# Side-chain preferences of an antibody Fv against a Trichococcus OB-fold protein

The target was a nucleic acid-binding OB-fold protein from Trichococcus, possibly a single domain of a larger chain. The site comprised a short helix, the loop following it, and a neighbouring stretch of strand and loop.

Target sequence: MPSAVFPRRKQLTKRTCVRIMMLKDVTDMENGICLKGSVEKIKILKLEETPLIRFTLTVDKQEKQNCLIRAHSLDFLYQVTEGNAIVIYGRKNKRNQVVVQKYHVNQK

Starting Fv: VH: QVQLQQSGPRLVRPSQTLSLTCAISGDSITGPLAQWSWIRQSPSRGLEWLGRTFYYKKWNNYYAVSVKSRITVNPDTSRNQFTLQLNSVTPEDTALYYCAREFGRRGNQSYIQYWGQGTLVTVSS VL: QSALTQPASVSGSPGQSITISCTGTSSNIGSGNAVSWYQQHPDKAPKVLLYDVSERASGVSSRFSGSKSGNTASLTISGLQAEDQADYHCSSGTTDNTLVFGGGTKLTVL

A model of the two together, with the target as the first chain:
Amino acid sequence: MPSAVFPRRKQLTKRTCVRIMMLKDVTDMENGICLKGSVEKIKILKLEETPLIRFTLTVDKQEKQNCLIRAHSLDFLYQVTEGNAIVIYGRKNKRNQVVVQKYHVNQK
Amino acid sequence: QVQLQQSGPRLVRPSQTLSLTCAISGDSITGPLAQWSWIRQSPSRGLEWLGRTFYYKKWNNYYAVSVKSRITVNPDTSRNQFTLQLNSVTPEDTALYYCAREFGRRGNQSYIQYWGQGTLVTVSS
Amino acid sequence: QSALTQPASVSGSPGQSITISCTGTSSNIGSGNAVSWYQQHPDKAPKVLLYDVSERASGVSSRFSGSKSGNTASLTISGLQAEDQADYHCSSGTTDNTLVFGGGTKLTVL
């Protein structure tokens, strides 16, 4: 039964995501994705005024989501390290990467 | 090209404060992903990282546990330099002191990119 | 006692390959922290060879390579040359956002 065995995802409800990301309301969530997981494999693709960064979000230790971030990316480099728990909000691109628009990192 | 030029006294008496200065050329002390640190080297203990300062929204400092109670690393943005102050020195603080530029993200993801020329400091009566 | 353990000395002949180990703990090498390697010739400041375990610094020969497994990082120098005779230091970040060094390894090229 392959369709009956799906990995769990740490997805958040729209209301919870709106609260955590400090969005105005749920309409800012339209067509967006909000995921919770652990950060891995941070890589600076381009080091410029707003760096382009790639990282992996690991959900439930087995599900991996490739992510790109440029918005607030210098802050991301200073505030986030591998192993941190993070909530991201963004939209998928054609290569199935989440382009992160906002994030919230839990302090250790 | 980043260059680090050290200055400061070479002889310090026990119980006094060791103070060294590192002047930076070719980079800004507030530059992104730059961290400014002090390392020392002695025959008995090898290389020993002492601490760092860097600018992100404010000045941030991290110090090795072994010297944390005695050390201060101070930036001076107007002169584009930073200093080491190590209080209450003993002969065990005798070492070759380097200032350094680390490159990397906050926390555990940096490496020492550039080293100063070194200043041999003797702590003796 | 250094936070990271390296052999005190290693030797090899020109053209051979050698490996220098650097062993730490789960709070430094074993936690996914960056590992770096520095070369130091007599009476000179160290200079970076490798960072992030295996990335070569600008101008560093592909003869230098790095790896990590568990709590141990390794520097391998292939095709040994006389100018490789130097001290080699490993370093790792820590979970407390500090850096620690190994005790250093003296490489002799025979």
């Amino acid at each position: 039964m392959p369709s009956a065995v799906f990995p769990r995802r740490k997805q958040l409800t729209k209301r919870t995501c709106v609260r955590i990301m400090m969005l105005k309301d749920v309409t800012d969530m339209e067509n967006g994705i909000c995921l919770k997981g652990s950060v891995e494999k941070i890589k600076i693709l381009k080091l410029e005024e707003t760096p382009l960064i790639r990282f992996t979000l690991t959900v439930d230790k087995q599900e991996k989501q490739n992510c790109l971030i440029r918005a607030h990316s210098l802050d991301f480099l200073y505030q986030v390290t591998e192993g941190n728990a993070i909530v991201i909000y963004g939209r998928k691109n054609k290569r199935n990467q989440v382009v992160v628009q906002k994030y919230h990192v839990n302090q250790k | 090209q980043v260059q680090l030029q050290q200055s400061g006294p070479r002889l310090v008496r026990p119980s006094q404060t060791l103070s060294l200065t590192c002047a930076i050329s070719g980079d800004s002390i507030t530059g992104p992903l730059a961290q400014w640190s002090w390392i020392r080297q002695s025959p008995s203990r090898g290389l020993e990282w002492l601490g760092r300062t860097f600018y992100y929204k404010k000045w941030n400092n991290y110090y090795a546990v072994s010297v944390k109670s005695r050390i201060t690393v101070n930036p001076d943005t107007s002169r584009n330099q930073f200093t080491l102050q190590l209080n209450s020195v003993t002969p065990e603080d005798t070492a070759l002191y380097y200032c350094a530029r680390e490159f990397g993200r906050r926390g555990n993801q940096s490496y020492i990119q550039y080293w100063g020329q070194g200043t041999l400091v003797t702590v003796s009566s | 006692q250094s936070a990271l353990t390296q052999p005190a000395s290693v030797s090899g002949s020109p053209g051979q390959s050698i490996t220098i180990s650097c062993t730490g703990t789960s709070s430094n090498i074993g936690s996914g922290n960056a590992v770096s390697w520095y070369q130091q010739h007599p009476d000179k400041a160290p200079k970076v060879l490798l960072y992030d375990v295996s990335e070569r610094a600008s101008g560093v020969s592909s003869r230098f390579s790095g790896s990590k497994s568990g709590n141990t990082a390794s520097l391998t120098i292939s095709g040994l040359q006389a100018e490789d005779q130097a001290d080699y230091h490993c370093s790792s970040g820590t979970t407390d956002n500090t850096l620690v060094f190994g005790g250093g390894t003296k490489l002799t090229v025979l």

All structures and outcomes described here reflect a computational model's reading of the interface, and none was measured in a laboratory. Residues are numbered sequentially along each chain, without an antibody numbering scheme. Binder residues carry the prefix VH or VL, and unprefixed residues belong to the target. Each mutant was built on and compared with the template, the highest-ranked design up to that point.

## 1. Asparagine at VH 33

With asparagine in place of VH Leu33, in CDR-H1, the mutant ranked far lower than the starting design. The leucine had rested against Leu47, Leu74, Leu77 and Tyr78, with a backbone hydrogen bond to Tyr78. The mutant could not be placed reliably on the target, probably because a polar amide suited this hydrophobic patch poorly.

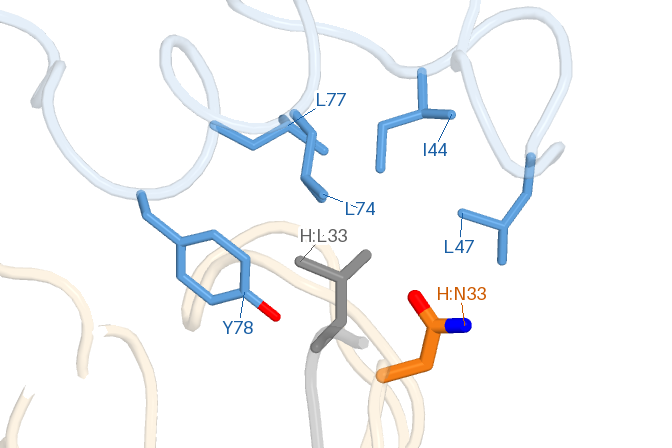
Asparagine in place of VH Leu33 near Leu47, Leu74, Leu77 and Tyr78, with the old side chain gray, the new one orange and target residues blue. These views use one predicted model apiece and draw its polar contacts as dashes; a bond that most other predictions lack is treated as absent in the text.

## 2. Leucine at VH 32 and valine at VH 33

Leucine in place of VH Pro32, with valine in place of VH Leu33, left the ranking essentially unchanged. VH Leu32 kept the proline's contact with Leu74 and also reached Leu47 and Glu48, while the shorter VH Val33 stopped packing against Leu74 and Tyr78. The edits may have offset each other, and neither was retained.

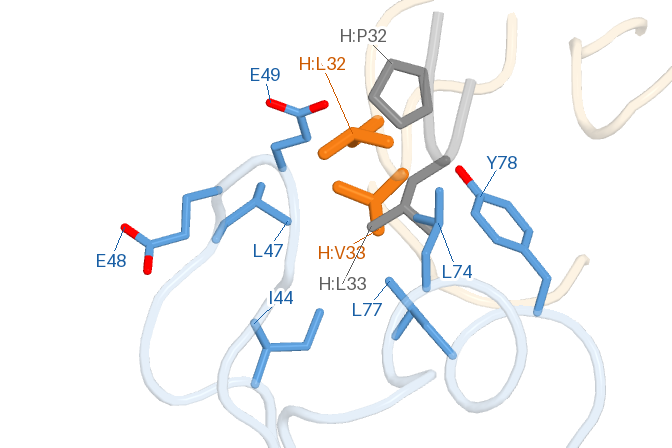
Leucine in place of VH Pro32 and valine in place of VH Leu33, near Leu47, Glu48, Leu74 and Tyr78.

## 3. Tryptophan at VH 33

Tryptophan in place of VH Leu33 brought a large predicted loss. No dependable binding geometry emerged. Hydrophobicity alone seemed insufficient, as the indole was probably too bulky for the space among the target's leucines and Tyr78.

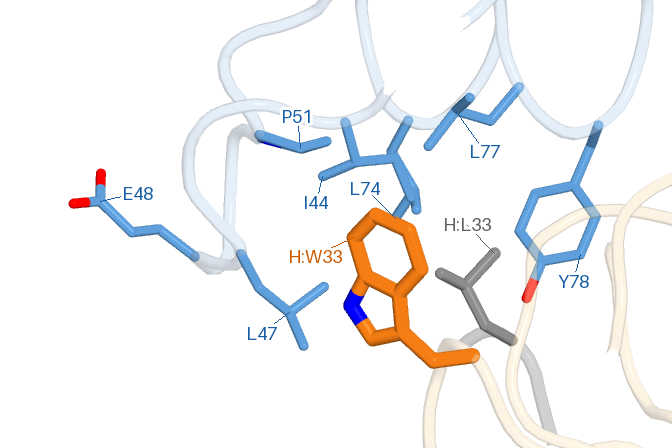
Tryptophan in place of VH Leu33, near Leu47, Leu74, Leu77 and Tyr78.

## 4. Aspartate at VH 31 and methionine at VH 54

The mutant with aspartate in place of VH Gly31 and methionine in place of VH Phe54 ranked far lower. Its position on the target was uncertain. VH Gly31 had made no consistent contact, whereas VH Phe54, in CDR-H2, had lain against Tyr78. Either the loss of aromatic packing or a charged, less flexible CDR-H1 could have been responsible.

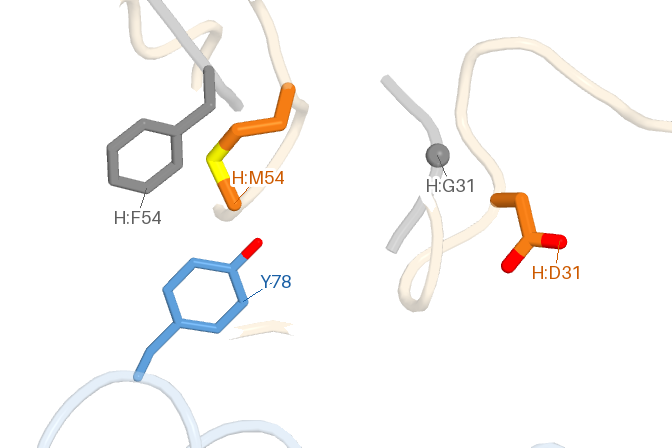
Aspartate in place of VH Gly31 and methionine in place of VH Phe54, shown with Tyr78.

## 5. Leucine at VH 32 and tyrosine at VL 32

Leucine in place of VH Pro32, with tyrosine in place of VL Gly32, produced a predicted gain, and both entered the template. VH Leu32 met Leu47 and Glu48 instead of Leu74, while VL Tyr32, in CDR-L1, formed no lasting contact. Elsewhere, VH Arg106 reached Thr81, and VH Leu33 lost its backbone hydrogen bond. The new leucine's packing was a plausible cause, but neither edit was tested alone.

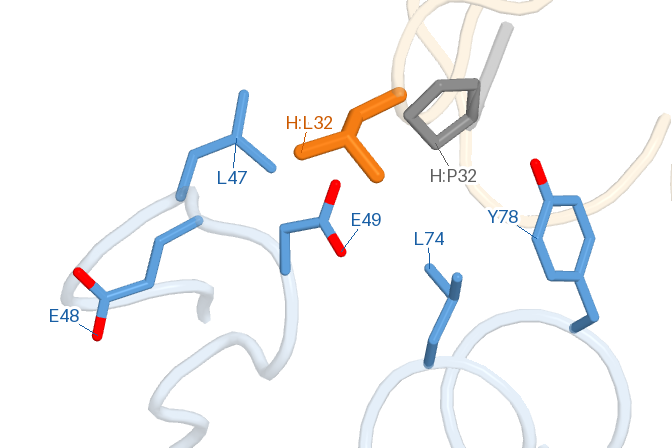
Leucine in place of VH Pro32, near Leu47, Glu48 and Leu74.

## 6. Leucine at VH 105

Leucine in place of VH Arg105, in CDR-H3, ranked lower than the new template. The arginine had lain along Ile42 and Leu77, hydrogen-bonded to the Val80 backbone and formed a salt bridge with Glu82. Leucine preserved only the Leu77 contact, suggesting that reach and polar bonding mattered in this template.

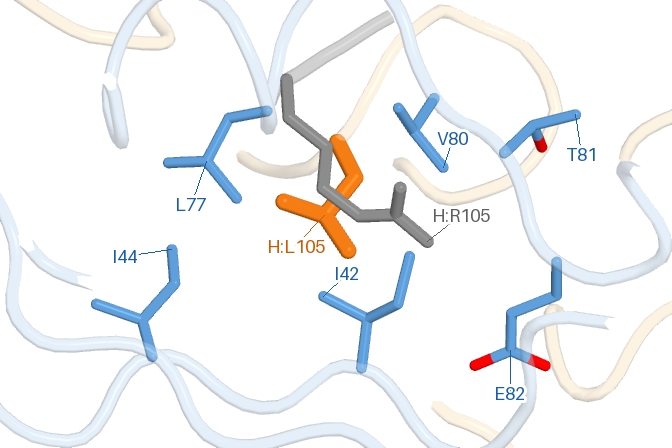
Leucine in place of VH Arg105, near Ile42, Leu77, Val80 and Glu82.

## 7. Tryptophan at VH 56 and tyrosine at VH 103

Tryptophan in place of VH Tyr56 and tyrosine in place of VH Phe103 together gave a predicted loss. In CDR-H2, VH Tyr56 had hydrogen-bonded to Asp75 and Gln79; tryptophan still packed against the helix but bonded only to Asp75. In CDR-H3, VH Tyr103 kept Leu47 and lost Ile44. Either change may have outweighed the contacts gained elsewhere, including a salt bridge from VH Lys57 to Asp75.

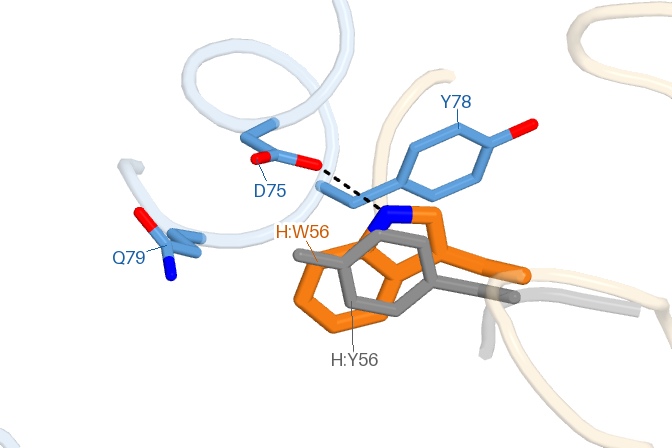
Tryptophan in place of VH Tyr56, near Asp75, Tyr78 and Gln79.

## 8. Arginine at VH 33 and valine at VH 56

Combining arginine in place of VH Leu33 with valine in place of VH Tyr56 caused a large predicted loss. The model found no well-defined complex. Arginine would bring charge into the hydrophobic patch, and valine could not reproduce the tyrosine's hydrogen bonds, so both were plausible causes.

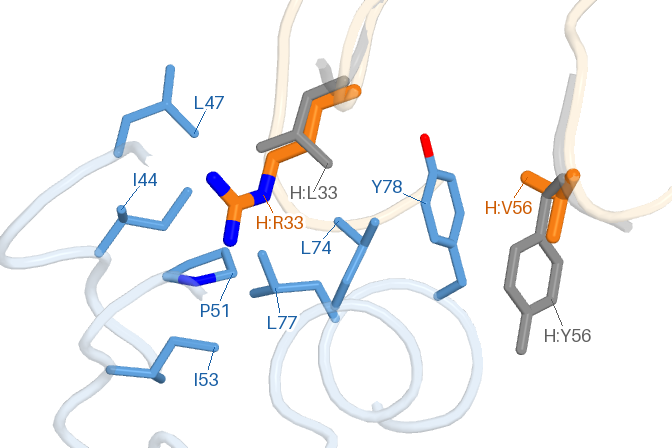
Arginine in place of VH Leu33 and valine in place of VH Tyr56, superimposed on the template's pose near Leu47, Leu74, Leu77 and Tyr78.

## 9. Leucine at VH 104

With leucine in place of VH Gly104, the mutant ranked higher and became the template. Glycine had only grazed Tyr78, whereas leucine packed against it, probably filling unused space. The surrounding contacts also shifted: VH Arg105 withdrew from Ile42 and Leu77, VH Arg106 took up Ile42 and Glu82, and VH Leu33 exchanged Leu47 for Leu74.

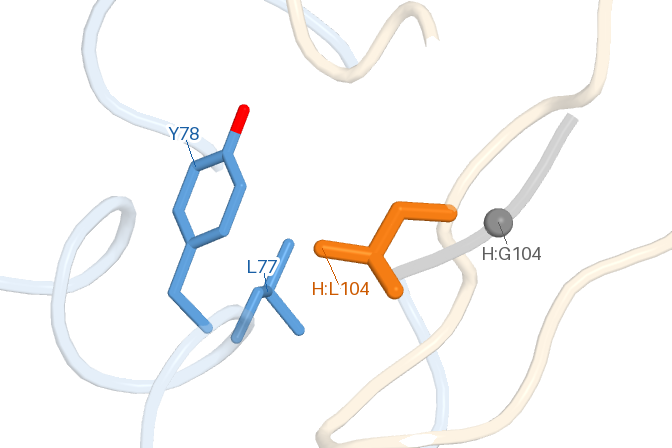
Leucine in place of VH Gly104, near Leu77 and Tyr78.

## 10. Lysine at VH 56 and leucine at VH 106

Lysine in place of VH Tyr56, paired with leucine in place of VH Arg106, ranked far lower. No trustworthy placement was obtained. The edits removed both the ring beside Asp75 and Tyr78 and an arginine that had contacted Ile42 and Thr81 and formed a salt bridge with Glu82. Their effects could not be separated.

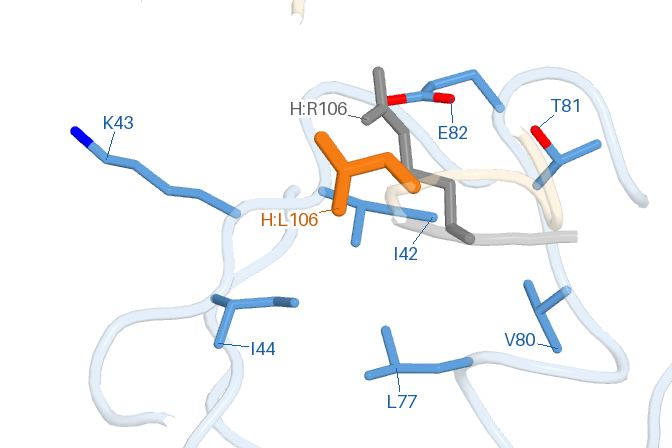
Leucine in place of VH Arg106, overlaid on the template's pose near Ile42, Thr81 and Glu82.

## 11. Leucine at VH 56

On its own, leucine in place of VH Tyr56 led to a large predicted loss. It lay against Leu74 and Tyr78 but could not hydrogen-bond to Asp75 or Gln79, and new contacts elsewhere did not compensate. This polar edge of the helix appeared to favor a ring bearing a hydrogen-bonding group, consistent with the milder loss in the mutant carrying tryptophan here.

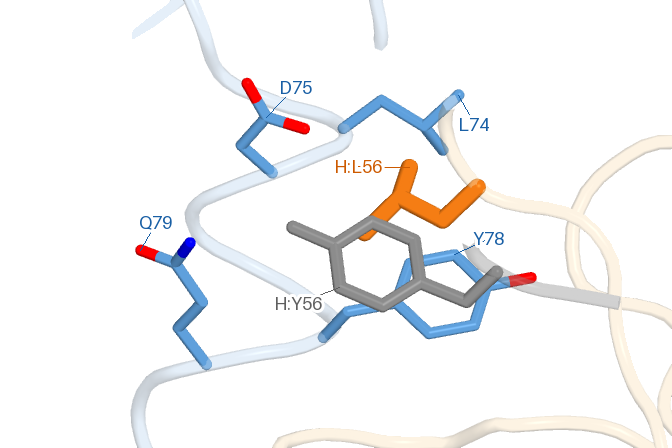
Leucine in place of VH Tyr56, near Leu74, Asp75, Tyr78 and Gln79.

## 12. Lysine at VH 55 and serine at VH 57

Lysine in place of VH Tyr55 and serine in place of VH Lys57 made no appreciable difference, so the template stood. Both residues at VH 55 merely brushed Tyr78, and serine gave up only marginal contact with Asp75 and Gln79. Although they flanked VH Tyr56, these positions seemed peripheral.

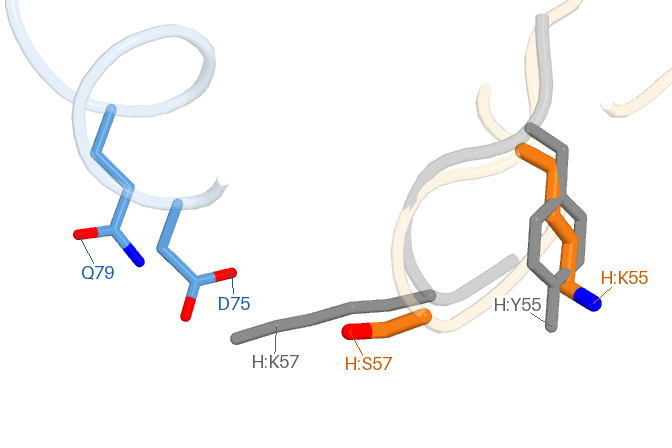
Lysine in place of VH Tyr55 and serine in place of VH Lys57, shown with Asp75 and Gln79.

## 13. Glutamate at VH 106 and lysine at VH 109

When glutamate was put in place of VH Arg106 and lysine in place of VH Gln109, the predicted loss was large. The modelled complex became unreliable. In the template, VH Arg106 had paired with Glu82, and VH Gln109 had hydrogen-bonded to Thr81 and Glu82. Repulsion between the new glutamate and Glu82 was a likely factor, though the lysine may also have contributed.

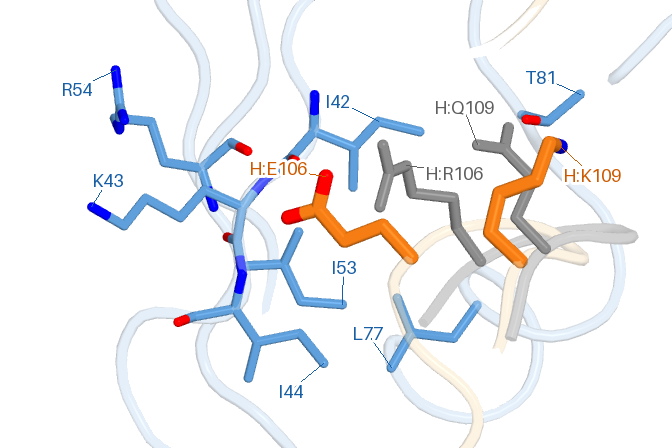
Glutamate in place of VH Arg106 and lysine in place of VH Gln109, laid over the template's pose near Ile42, Lys43 and Thr81.

## 14. Asparagine at VH 105 and valine at VH 107

Asparagine in place of VH Arg105, with valine in place of VH Gly107, ranked about level with the template and was not adopted. VH 105 only skimmed Ile44 and Leu77, before and after. The glycine had formed backbone hydrogen bonds with Leu77 and Val80; valine bonded to Leu77 and Thr81 and added packing against Tyr78, Val80 and Thr81. The contacts did not explain why this extra packing brought no gain.

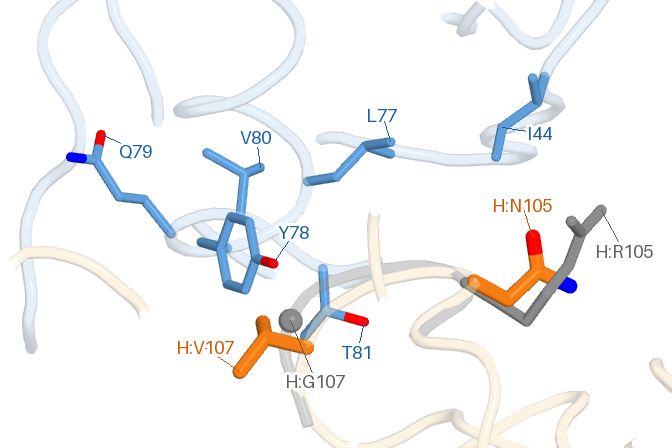
Asparagine in place of VH Arg105 and valine in place of VH Gly107, near Ile44, Leu77, Val80 and Thr81.

## 15. Leucine at VH 105 and glycine at VH 108

Leucine in place of VH Arg105 and glycine in place of VH Asn108 yielded a predicted gain, and both were carried forward. Neither position made substantial contact before or after, but VH Phe103 regained Ile44, VH Leu104 reached Leu77, and the VH Gly107 backbone bonded to Thr81 as VH Gln109 released it. The pair may have let CDR-H3 settle closer. Unlike in the sixth mutant, VH Arg105 had already lost its polar contacts, which probably made it dispensable.

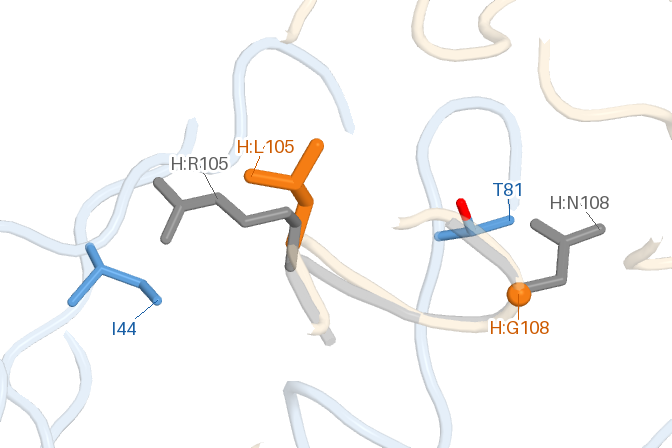
Leucine in place of VH Arg105 and glycine in place of VH Asn108, shown with Ile44 and Thr81.

## 16. Isoleucine at VH 104

Isoleucine in place of VH Leu104 ranked lower. It kept Tyr78 but lost Leu77, and VL Tyr32 parted from Glu82 and Gly83, which it had contacted in the template. Hydrogen bonds gained by VH Gln109 did not make up the difference. Because the two side chains are isomers, branching next to the backbone probably impaired the fit.

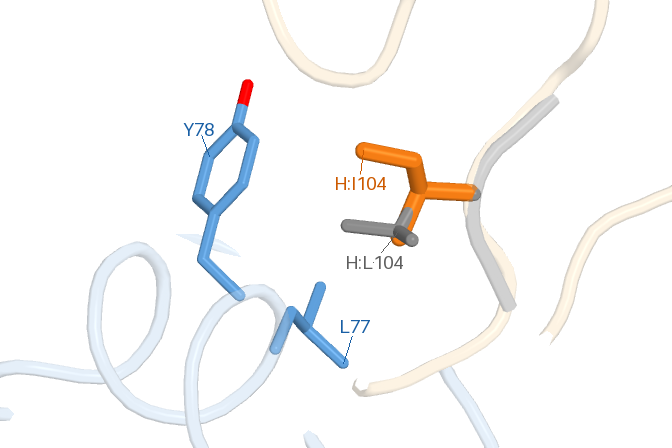
Isoleucine in place of VH Leu104, near Leu77 and Tyr78.

## The resulting design and the target's preferences

The fifteenth mutant was the best overall, ranking far higher than the start with a confidently predicted interface. It carried leucines at VH 32, VH 104 and VH 105, glycine at VH 108 and tyrosine at VL 32.

Final Fv: VH: QVQLQQSGPRLVRPSQTLSLTCAISGDSITGLLAQWSWIRQSPSRGLEWLGRTFYYKKWNNYYAVSVKSRITVNPDTSRNQFTLQLNSVTPEDTALYYCAREFLLRGGQSYIQYWGQGTLVTVSS VL: QSALTQPASVSGSPGQSITISCTGTSSNIGSYNAVSWYQQHPDKAPKVLLYDVSERASGVSSRFSGSKSGNTASLTISGLQAEDQADYHCSSGTTDNTLVFGGGTKLTVL

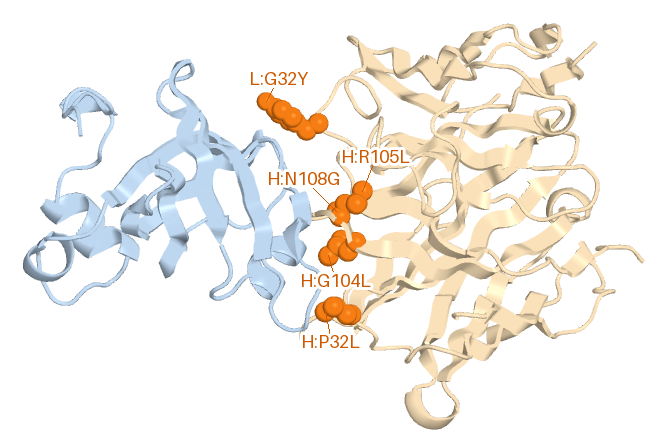
The whole final complex, with the target pale blue, the binder pale orange and side chains that differ from the start as orange spheres.

The predictions favored closely fitted hydrophobic side chains around Leu74, Leu77 and Tyr78, particularly leucines at VH 33 and VH 104. VH Phe54 also covered Tyr78, and VH Leu32 and VH Phe103 extended the packing toward Leu47, although these positions were edited only alongside others. At the polar margins, the favored arrangement had tyrosine at VH 56 for Asp75 and Gln79, a CDR-H3 arginine (finally VH Arg106) for Glu82, and backbone hydrogen bonds from VH 107.

The predictions argued against polar or oversized residues at VH 33, an aliphatic residue at VH 56, isoleucine at VH 104, and removing whichever arginine paired with Glu82. VH 55 and VH 57 appeared tolerant, whereas the preference at VH 105 depended on the rest of the loop.